# Tuning an antibody against a DUF4911 protein

The target is a DUF4911 domain-containing protein from a Clostridiales bacterium: MRSLEVLRRRTQLGDTDCTLVYFITVDDIADAATELRFESYGVGITICERDETAVVRCVTQSSLSVFELVRKLHDHTVTPVTVADVVYDWLACCEAAS

The starting binder is an antibody Fv with heavy (HC) and light (LC) variable domains: VH: QVQLQESGPGLVAPSQSLSITCTVSGFSLTSYSVNWVRQPPGKGLEWLGMIYLAGVTEYNSALKSRLSISKDNSKSQVFLKMNSLHTDDTARYYCARSEDSTINYWGQGTTLTVSS VL: DIVLTQSPASLSASVGETVTITCRASGNVRKWLAWYQQKQGKSPQLLVYSASKLADGVPSRFSGSGSGTQYSLKINSLQPEDFGSYYCQHDLDPPFTFGGGTKLEIK

A model of the two together, with the target as the first chain:
């Protein structure tokens, strides 16, 4: 698993000033049944000042979709505590459309 | 150790395009963001834009339609392109590395003159 | 976009004096404010980050302070090498705008 920072923003959580780092994860997948190799992308959020990180791995195979998701997480100031719920709601919406 | 060096055309006619290359050393473009800043003669600093580690870009709101920032991580190069140049774009152009969004290393800058 | 207003625009002072430069933000920047020094003909250099933290190698006669929308850079006991221009910049969210600058001259 590799990760790469995409965006960051500063905000106030409670009375504390925080820096949130929004990143993608990349997992190299080998499907033994099909012998296909591909990249699977996830998302993650770190609160730097609290050393608090949450990751949701293997969300999509589309790099375009994962960057759009990370932008949405960033724009709505999603936090580590809630990121899994937000991603699963996004998947329920986007999987129906795919 | 950390070094940024700008290279550009020096003199360009109005309505033409500017391309400036920032060559970096002592750090990886996958670990630090890079900003572009300009300074007209005798005037202050103006932030132009930046490129994040993953290649996402942000731009000065007033200049956004004319600017494009890109990079080549393998060549350690960041590129600034600006279209539809005016004489008001005459300035010294800097690239600068950020750590945690604060610029902490600057290039020496390269001067662009826009004149007929 | 957050606008940073520096004052004064220019300032004359003698070696040994203490001066204060101010930076007012159009919105709360929550201490995400930096100060830069630019000597004539040179690139800017970071002096202060996070409103009050000195960058490496910066003399202790420099100090930053402030919160919310009001920030200051204080230079105690001016030295000949301190004359030049000073800029504030916020790094809350892009665009990371600069203040208009303050030129510090020898009286």
């Amino acid at each position: 698993m590799r990760s790469l920072e995409v965006l960051r923003r500063r905000t106030q959580l409670g009375d504390t000033d925080c820096t949130l780092v929004y990143f993608i994860t990349v997992d190299d997948i080998a499907d033994a049944a099909t012998e296909l190799r591909f990249e699977s992308y996830g998302v993650g959020i770190t609160i730097c000042e609290r050393d608090e990180t949450a990751v949701v791995r293997c969300v999509t195979q589309s790099s375009l979709s994962v960057f759009e998701l990370v932008r949405k997480l960033h724009d709505h100031t999603v936090t580590p505590v809630t990121v899994a719920d937000v991603v699963y709601d996004w998947l329920a919406c986007c999987e129906a459309a795919s | 150790q950390v070094q940024l060096q700008e290279s550009g055309p020096g003199l360009v006619a109005p309505s033409q395009s500017l391309s400036i290359t920032c060559t970096v050393s002592g750090f990886s473009l996958t670990s630090y963001s890079v900003n572009w800043v300009r300074q007209p003669p005798g005037k202050g600093l103006e932030w132009l834009g930046m490129i994040y580690l993953a290649g996402v870009t942000e731009y000065n709101s007033a200049l956004k339609s004319r600017l494009s920032i890109s990079k080549d991580n393998s060549k350690s190069q960041v590129f600034l392109k600006m279209n539809s140049l005016h004489t008001d774009d005459t300035a010294r152009y800097y690239c600068a590395r950020s750590e945690d969004s604060t610029i902490n290393y600057w290039g020496q800058g390269t001067t662009l003159t826009v004149s007929s | 976009d957050i606008v940073l207003t520096q004052s004064p625009a220019s300032l004359s002072a003698s070696v040994g004096e203490t001066v204060t430069i101010t930076c007012r933000a159009s919105g709360n920047v929550r201490k995400w404010l930096a100060w830069y020094q630019q000597k004539q003909g040179k690139s800017p250099q970071l002096l202060v980050y996070s409103a009050s933290k000195l960058a490496d190698g910066v003399p202790s006669r420099f100090s930053g302070s402030g919160s919310g929308t009001q920030y200051s850079l204080k230079i105690n006991s001016l030295q000949p090498e301190d004359f030049g221009s000073y800029y504030c910049q916020h790094d809350l969210d892009p665009p990371f705008t600069f203040g208009g600058g303050t030129k510090l001259e020898i009286k």

Numbering is sequential along each chain and follows no antibody scheme. Binder residues are marked HC or LC, and unmarked residues belong to the target. Every structure and binding outcome here comes from computation, with nothing measured.

The site centres on a stretch of target strand that runs from the mostly hydrophobic Leu4, Glu5, Val6 and Leu7 into the positively charged Arg8, Arg9 and Arg10. In the starting model, the CDR-H2 loop covers the hydrophobic end and reaches the helical residues Phe67 and Arg71, while CDR-H3 and the light chain meet the charged end. Each design is compared with the baseline, meaning the best design so far.

## Along the target strand

What happens on swapping HC alanine 54 to phenylalanine and LC tryptophan 32 to glutamate?

The design is predicted to bind much more weakly. In the baseline, HC Ala54 nestles against Leu4, Val6 and Phe67 and shares a backbone hydrogen bond with Glu5, while LC Trp32 lies against Arg10. The variant cannot be placed reliably. A phenyl ring may crowd the alanine's niche, and glutamate lacks tryptophan's broad face, but the two effects cannot be separated.

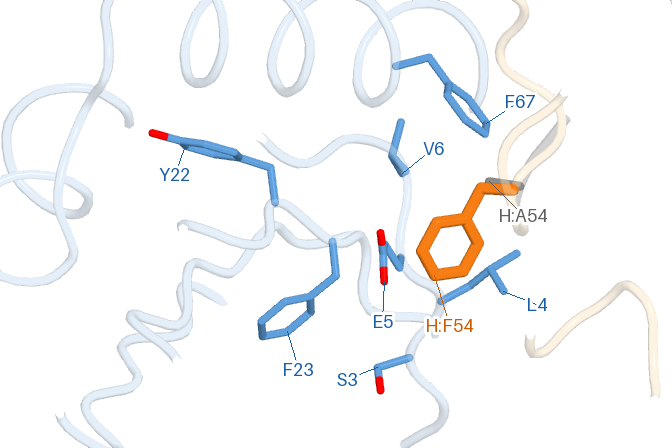
HC alanine 54 to phenylalanine is overlaid on the baseline pose near Leu4, Glu5, Val6 and Phe67, with the old side chain gray, the new one orange and target residues blue. The close-ups each come from a single predicted structure, whose polar contacts are dashed; the text goes by what most predictions agree on, which may be fewer bonds.

How does the design fare with LC leucine 92 to isoleucine?

Predicted binding is about the same, and the baseline stays. Both side chains only graze Arg10, so rearranging the hydrocarbon branches probably changes little that the target encounters.

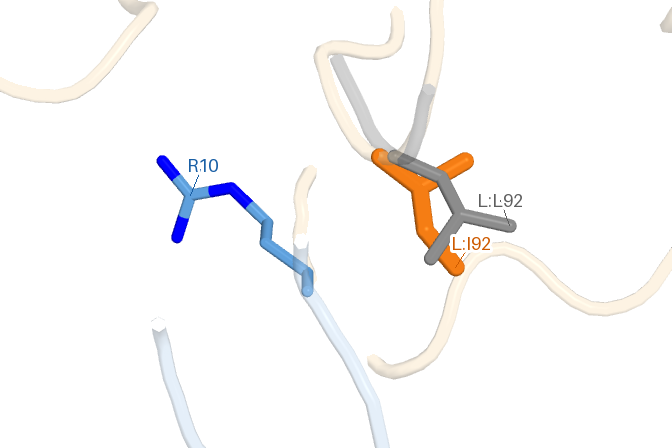
LC leucine 92 to isoleucine is shown beside Arg10.

What follows from pairing HC threonine 57 to isoleucine with HC serine 101 to isoleucine?

The modelled interaction gets weaker. HC Ser101 only brushes Arg8 and Arg10, whereas isoleucine rests against both and against Arg9. HC position 57 makes no lasting contact in either form, but in the same loop HC Ala54 loses its backbone hydrogen bond to Glu5. That loss may outweigh the added packing, though which swap causes it is unclear.

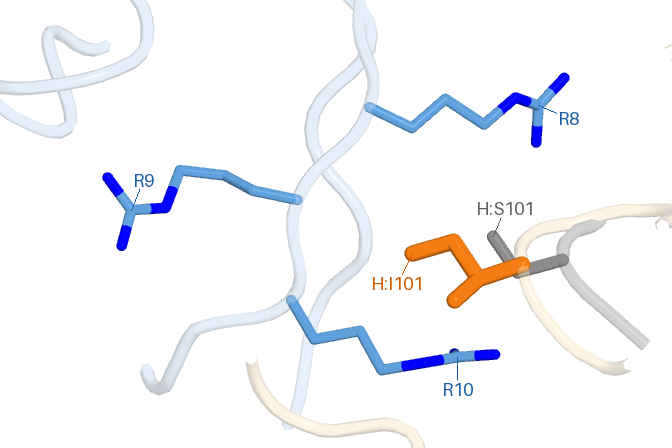
HC serine 101 to isoleucine is shown with Arg8, Arg9 and Arg10.

What is the effect of HC tyrosine 52 to serine together with HC serine 101 to glycine?

The predicted effect is strongly negative. HC Tyr52 sits against Leu7 in the baseline, and the variant has no dependable binding pose. Serine may be too short to cover that leucine, and glycine could also make CDR-H3 more flexible.

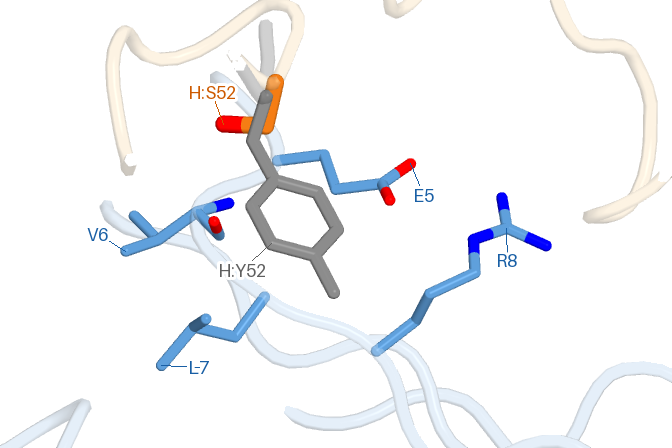
HC tyrosine 52 to serine is overlaid on the baseline pose beside Glu5, Val6, Leu7 and Arg8.

## The arginines and their surroundings

How does binding respond to LC arginine 30 to leucine plus LC leucine 92 to tyrosine?

This design is predicted to bind worse. LC Arg30 normally hydrogen-bonds to the backbone of Arg10 and touches Thr11, while LC Leu92 lies at the fringe of Arg10. The new contacts are uncertain. A leucine side chain cannot supply that hydrogen bond, which is one plausible cause, although the bulkier tyrosine may contribute.

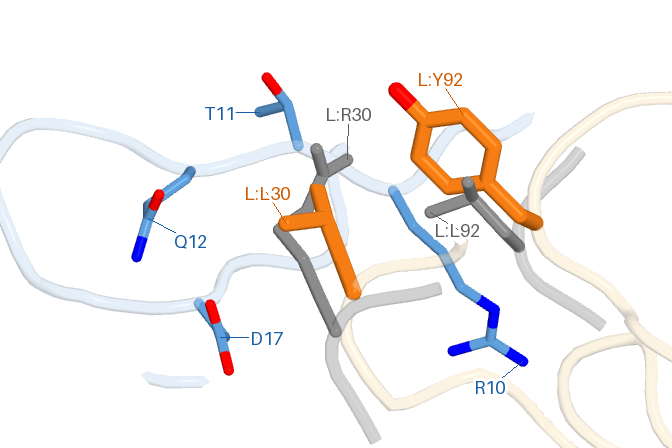
LC arginine 30 to leucine and LC leucine 92 to tyrosine appear with Arg10, Thr11, Gln12 and Asp17.

What does LC aspartate 91 to leucine do on its own?

The modelled interaction gets much weaker. LC Asp91, in CDR-L3, holds Arg10 through a salt bridge and a backbone hydrogen bond, and with leucine no convincing complex emerges. Because this swap stands alone, it suggests that the negative charge facing Arg10 is an anchor of the interface.

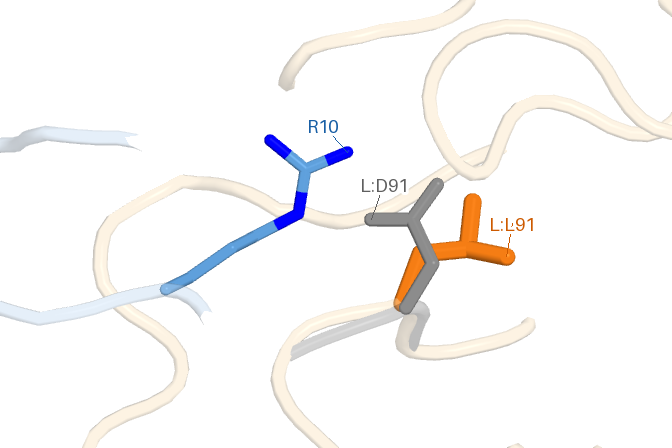
LC aspartate 91 to leucine is overlaid on the baseline pose next to Arg10.

What comes of combining HC aspartate 100 to tyrosine, HC serine 101 to threonine and LC tryptophan 32 to leucine?

The combination is predicted to bind far worse. In the baseline, HC Asp100 forms a salt bridge with Arg8 and a backbone hydrogen bond to Arg10, HC Ser101 skims both arginines, and LC Trp32 leans on Arg10. The variant's placement is unresolved. Removing both an acid and a large aromatic face probably leaves the arginines poorly partnered, but no single swap can be blamed.

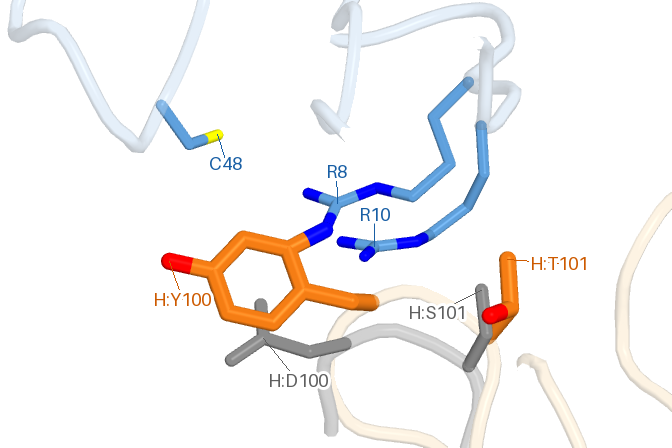
HC aspartate 100 to tyrosine and HC serine 101 to threonine appear with Arg8, Arg10 and Cys48.

How does HC serine 101 to glutamate compare with the baseline?

The predicted effect is roughly neutral, so the swap is not kept. Glutamate reaches far enough to lie against Arg8 and Arg10, yet no salt bridge appears. The extra contact may only offset the cost of partly shielding a charge from water.

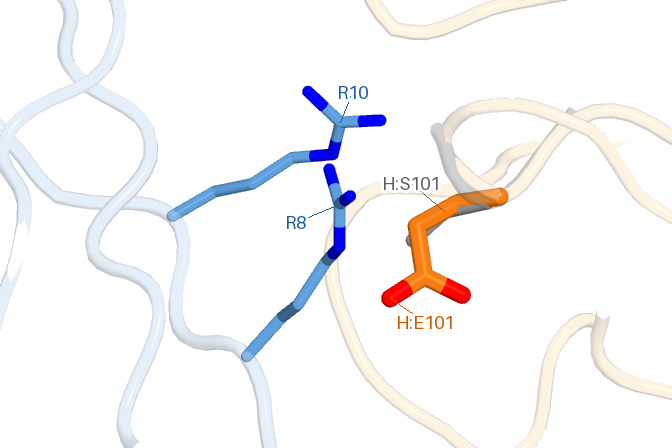
HC serine 101 to glutamate is shown with Arg8 and Arg10.

What results from HC tyrosine 52 to glutamine alongside LC aspartate 93 to tryptophan?

Binding is predicted to be much weaker, with no trustworthy pose. Glutamine removes the ring that covers Leu7, and tryptophan adds bulk where LC Asp93 only just reaches Arg9 and Arg10. Either could matter, though the earlier design with serine at HC position 52 also points toward a need for the tyrosine.

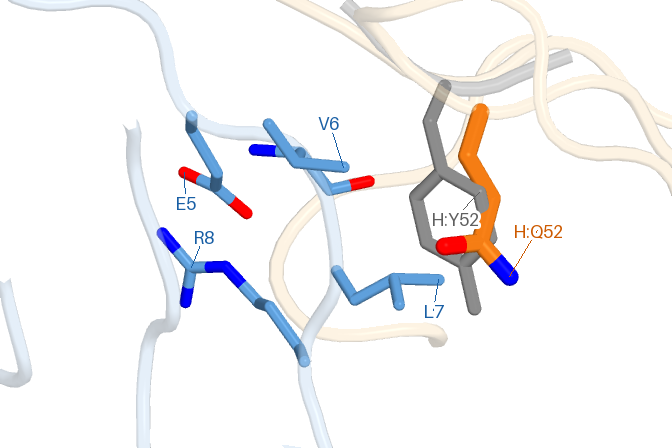
HC tyrosine 52 to glutamine is shown beside Glu5, Val6, Leu7 and Arg8.

What happens with HC serine 101 to tryptophan?

The design is predicted to bind more tightly and becomes the baseline. Where serine hardly meets the target, tryptophan spreads across Arg8, Arg9 and Arg10, although HC Glu58 loses a salt bridge with Arg71. Flat aromatic rings pair well with arginine's charged guanidinium group. That may be what isoleucine and glutamate lack, since both also add contact here without a predicted gain.

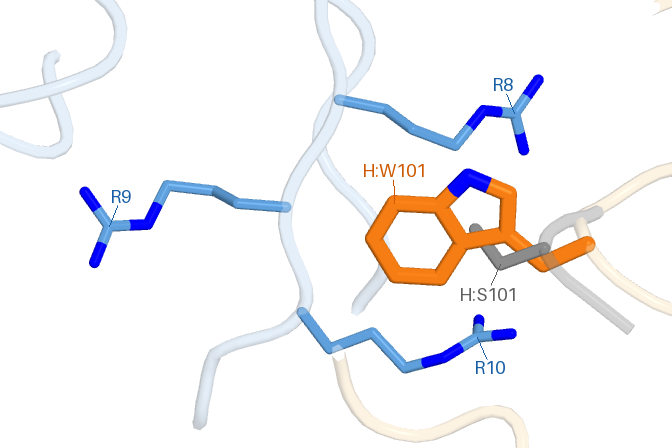
HC serine 101 to tryptophan is shown with Arg8, Arg9 and Arg10.

With HC Trp101 in place, what do HC threonine 30 to phenylalanine and LC tryptophan 32 to glutamine do?

Their predicted effect is strongly negative. Beforehand, HC Thr30 lightly touches Leu4 and LC Trp32 rests on Arg10; afterward, the model finds no reliable arrangement. Glutamate, leucine and glutamine at LC position 32 all accompany large predicted losses, which suggests that the ring matters, though each comes with other swaps.

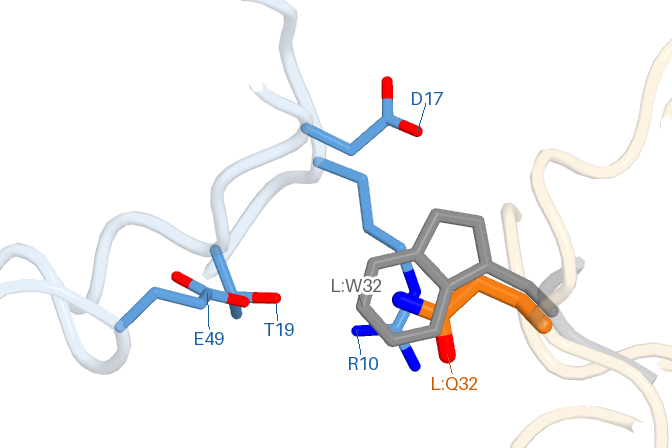
LC tryptophan 32 to glutamine is overlaid on the baseline pose near Arg10, Asp17, Thr19 and Glu49.

## CDR-H2 and positions behind the interface

How does a design with HC leucine 53 to proline and LC leucine 92 to aspartate fare?

It is predicted to bind much more tightly, and both swaps join the baseline. HC Leu53 only skims Leu4 and Glu5 in the preceding baseline, whereas proline settles against both. HC Thr30 now presses on Leu4, and HC Tyr52 extends its contact to Glu5 and Val6.

At the charged end, LC Asp92 merely grazes Arg10, against which the leucine has come to rest. HC Asp100 loses its backbone hydrogen bond to Arg10, and LC Arg30 loses a salt bridge with Asp17. Proline may hold CDR-H2 in a shape that fits the strand, and aspartate may suit the positive surroundings, but neither is tested alone.

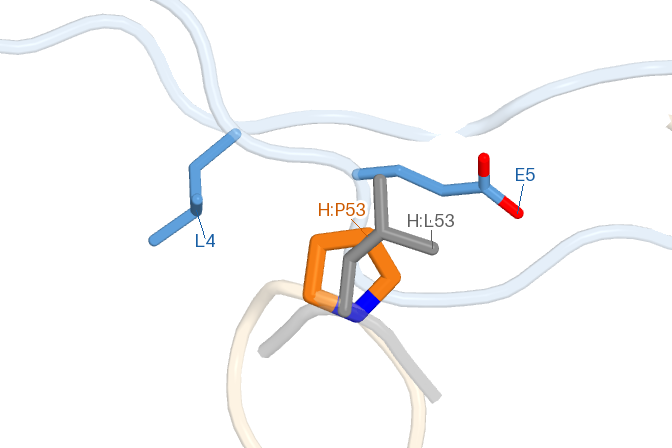
HC leucine 53 to proline is shown beside Leu4 and Glu5.

What is the outcome of HC valine 34 to methionine, HC threonine 102 to alanine and LC proline 94 to phenylalanine?

The modelled interaction gets stronger, and all three swaps are carried forward. None of these positions touches the target steadily before or after, so their own contacts do not explain the gain. Elsewhere, HC Tyr52 now meets Arg8 and hydrogen-bonds to its backbone, and HC Asp100 regains its bond to Arg10. Meanwhile HC Pro53 lets go of Leu4, and HC Trp101 and LC Asp93 lose contact with Arg9. An indirect adjustment of the loops is plausible.

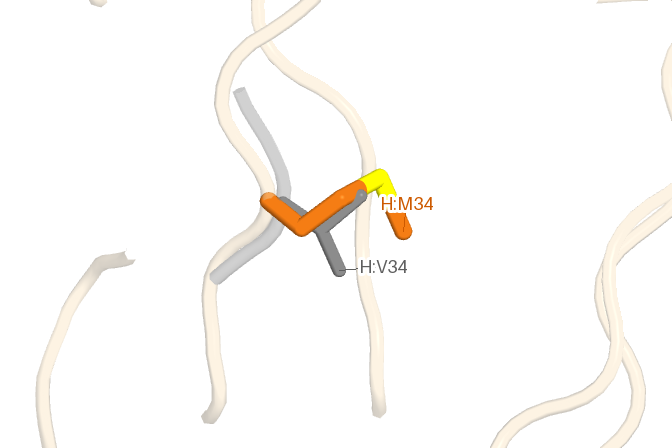
HC valine 34 to methionine is shown with no target residue near enough to draw.

What follows from HC proline 53 to asparagine?

The design is predicted to bind far worse. Proline sits against Glu5, while the asparagine variant cannot be positioned with confidence. This supports the idea that proline's rigid ring helps shape the loop. Leucine also allows a defined complex in earlier designs, so asparagine's polarity may be part of the cost.

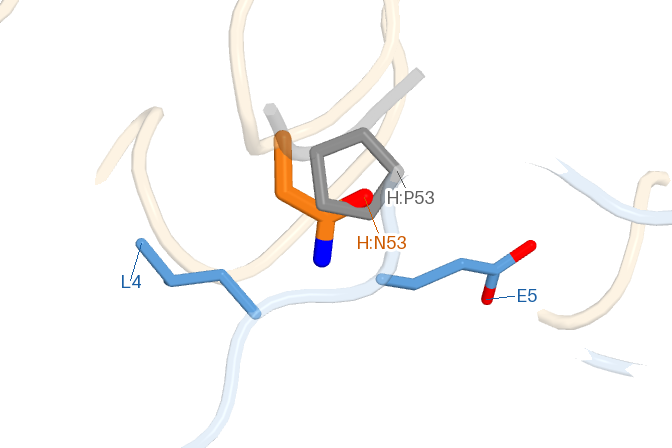
HC proline 53 to asparagine is shown beside Leu4 and Glu5.

How does binding respond to HC tyrosine 52 to leucine?

The modelled interaction gets much weaker. Tyrosine spans Glu5, Val6, Leu7 and Arg8 and hydrogen-bonds to the Arg8 backbone. Leucine keeps only the contact with Leu7, and HC Asp100 loses its backbone bond to Arg10. Hydrophobicity alone seems insufficient here, with the ring's reach and its hydroxyl probably both useful.

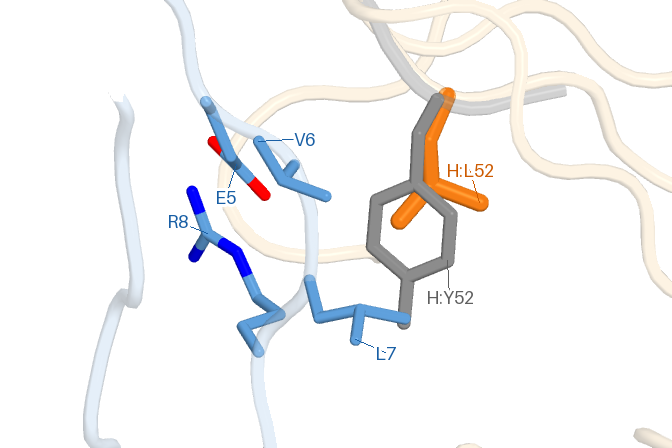
HC tyrosine 52 to leucine is shown beside Glu5, Val6, Leu7 and Arg8.

## The whole interface

The best design overall carries HC Met34, HC Pro53, HC Trp101, HC Ala102, LC Asp92 and LC Phe94. It is predicted to bind far better than the starting antibody, and its interface is modelled with confidence.

Its sequence is: VH: QVQLQESGPGLVAPSQSLSITCTVSGFSLTSYSMNWVRQPPGKGLEWLGMIYPAGVTEYNSALKSRLSISKDNSKSQVFLKMNSLHTDDTARYYCARSEDWAINYWGQGTTLTVSS VL: DIVLTQSPASLSASVGETVTITCRASGNVRKWLAWYQQKQGKSPQLLVYSASKLADGVPSRFSGSGSGTQYSLKINSLQPEDFGSYYCQHDDDFPFTFGGGTKLEIK

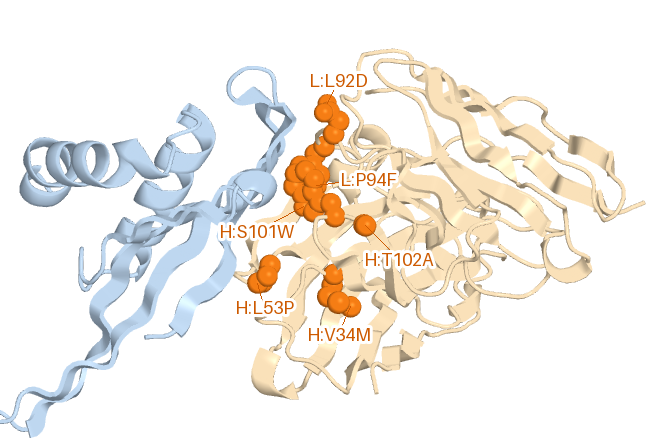
The final complex shows the target in pale blue and the binder in pale orange, with side chains that differ from the start as orange spheres.

At the hydrophobic end of the strand, the predictions favor a closely fitted CDR-H2. That means tyrosine at HC position 52 to lie along the strand, proline at HC position 53 against Glu5, and probably a small residue such as alanine at HC position 54, where the backbones pair. HC Val56 and HC Thr30 add contact with Leu7 and Leu4, respectively.

At the charged end, they favor acids and aromatic rings together. HC Asp100 pairs with Arg8 and LC Asp91 with Arg10, while HC Trp101 covers both arginines and LC Trp32 meets Arg10, Asp17 and Cys18.

The predictions argue against shrinking HC Tyr52, putting asparagine at HC position 53, or trading the charge of LC Asp91 for a hydrocarbon. Less directly, because the swaps come in combination, they also discourage enlarging HC Ala54 or replacing HC Asp100, LC Arg30 or LC Trp32.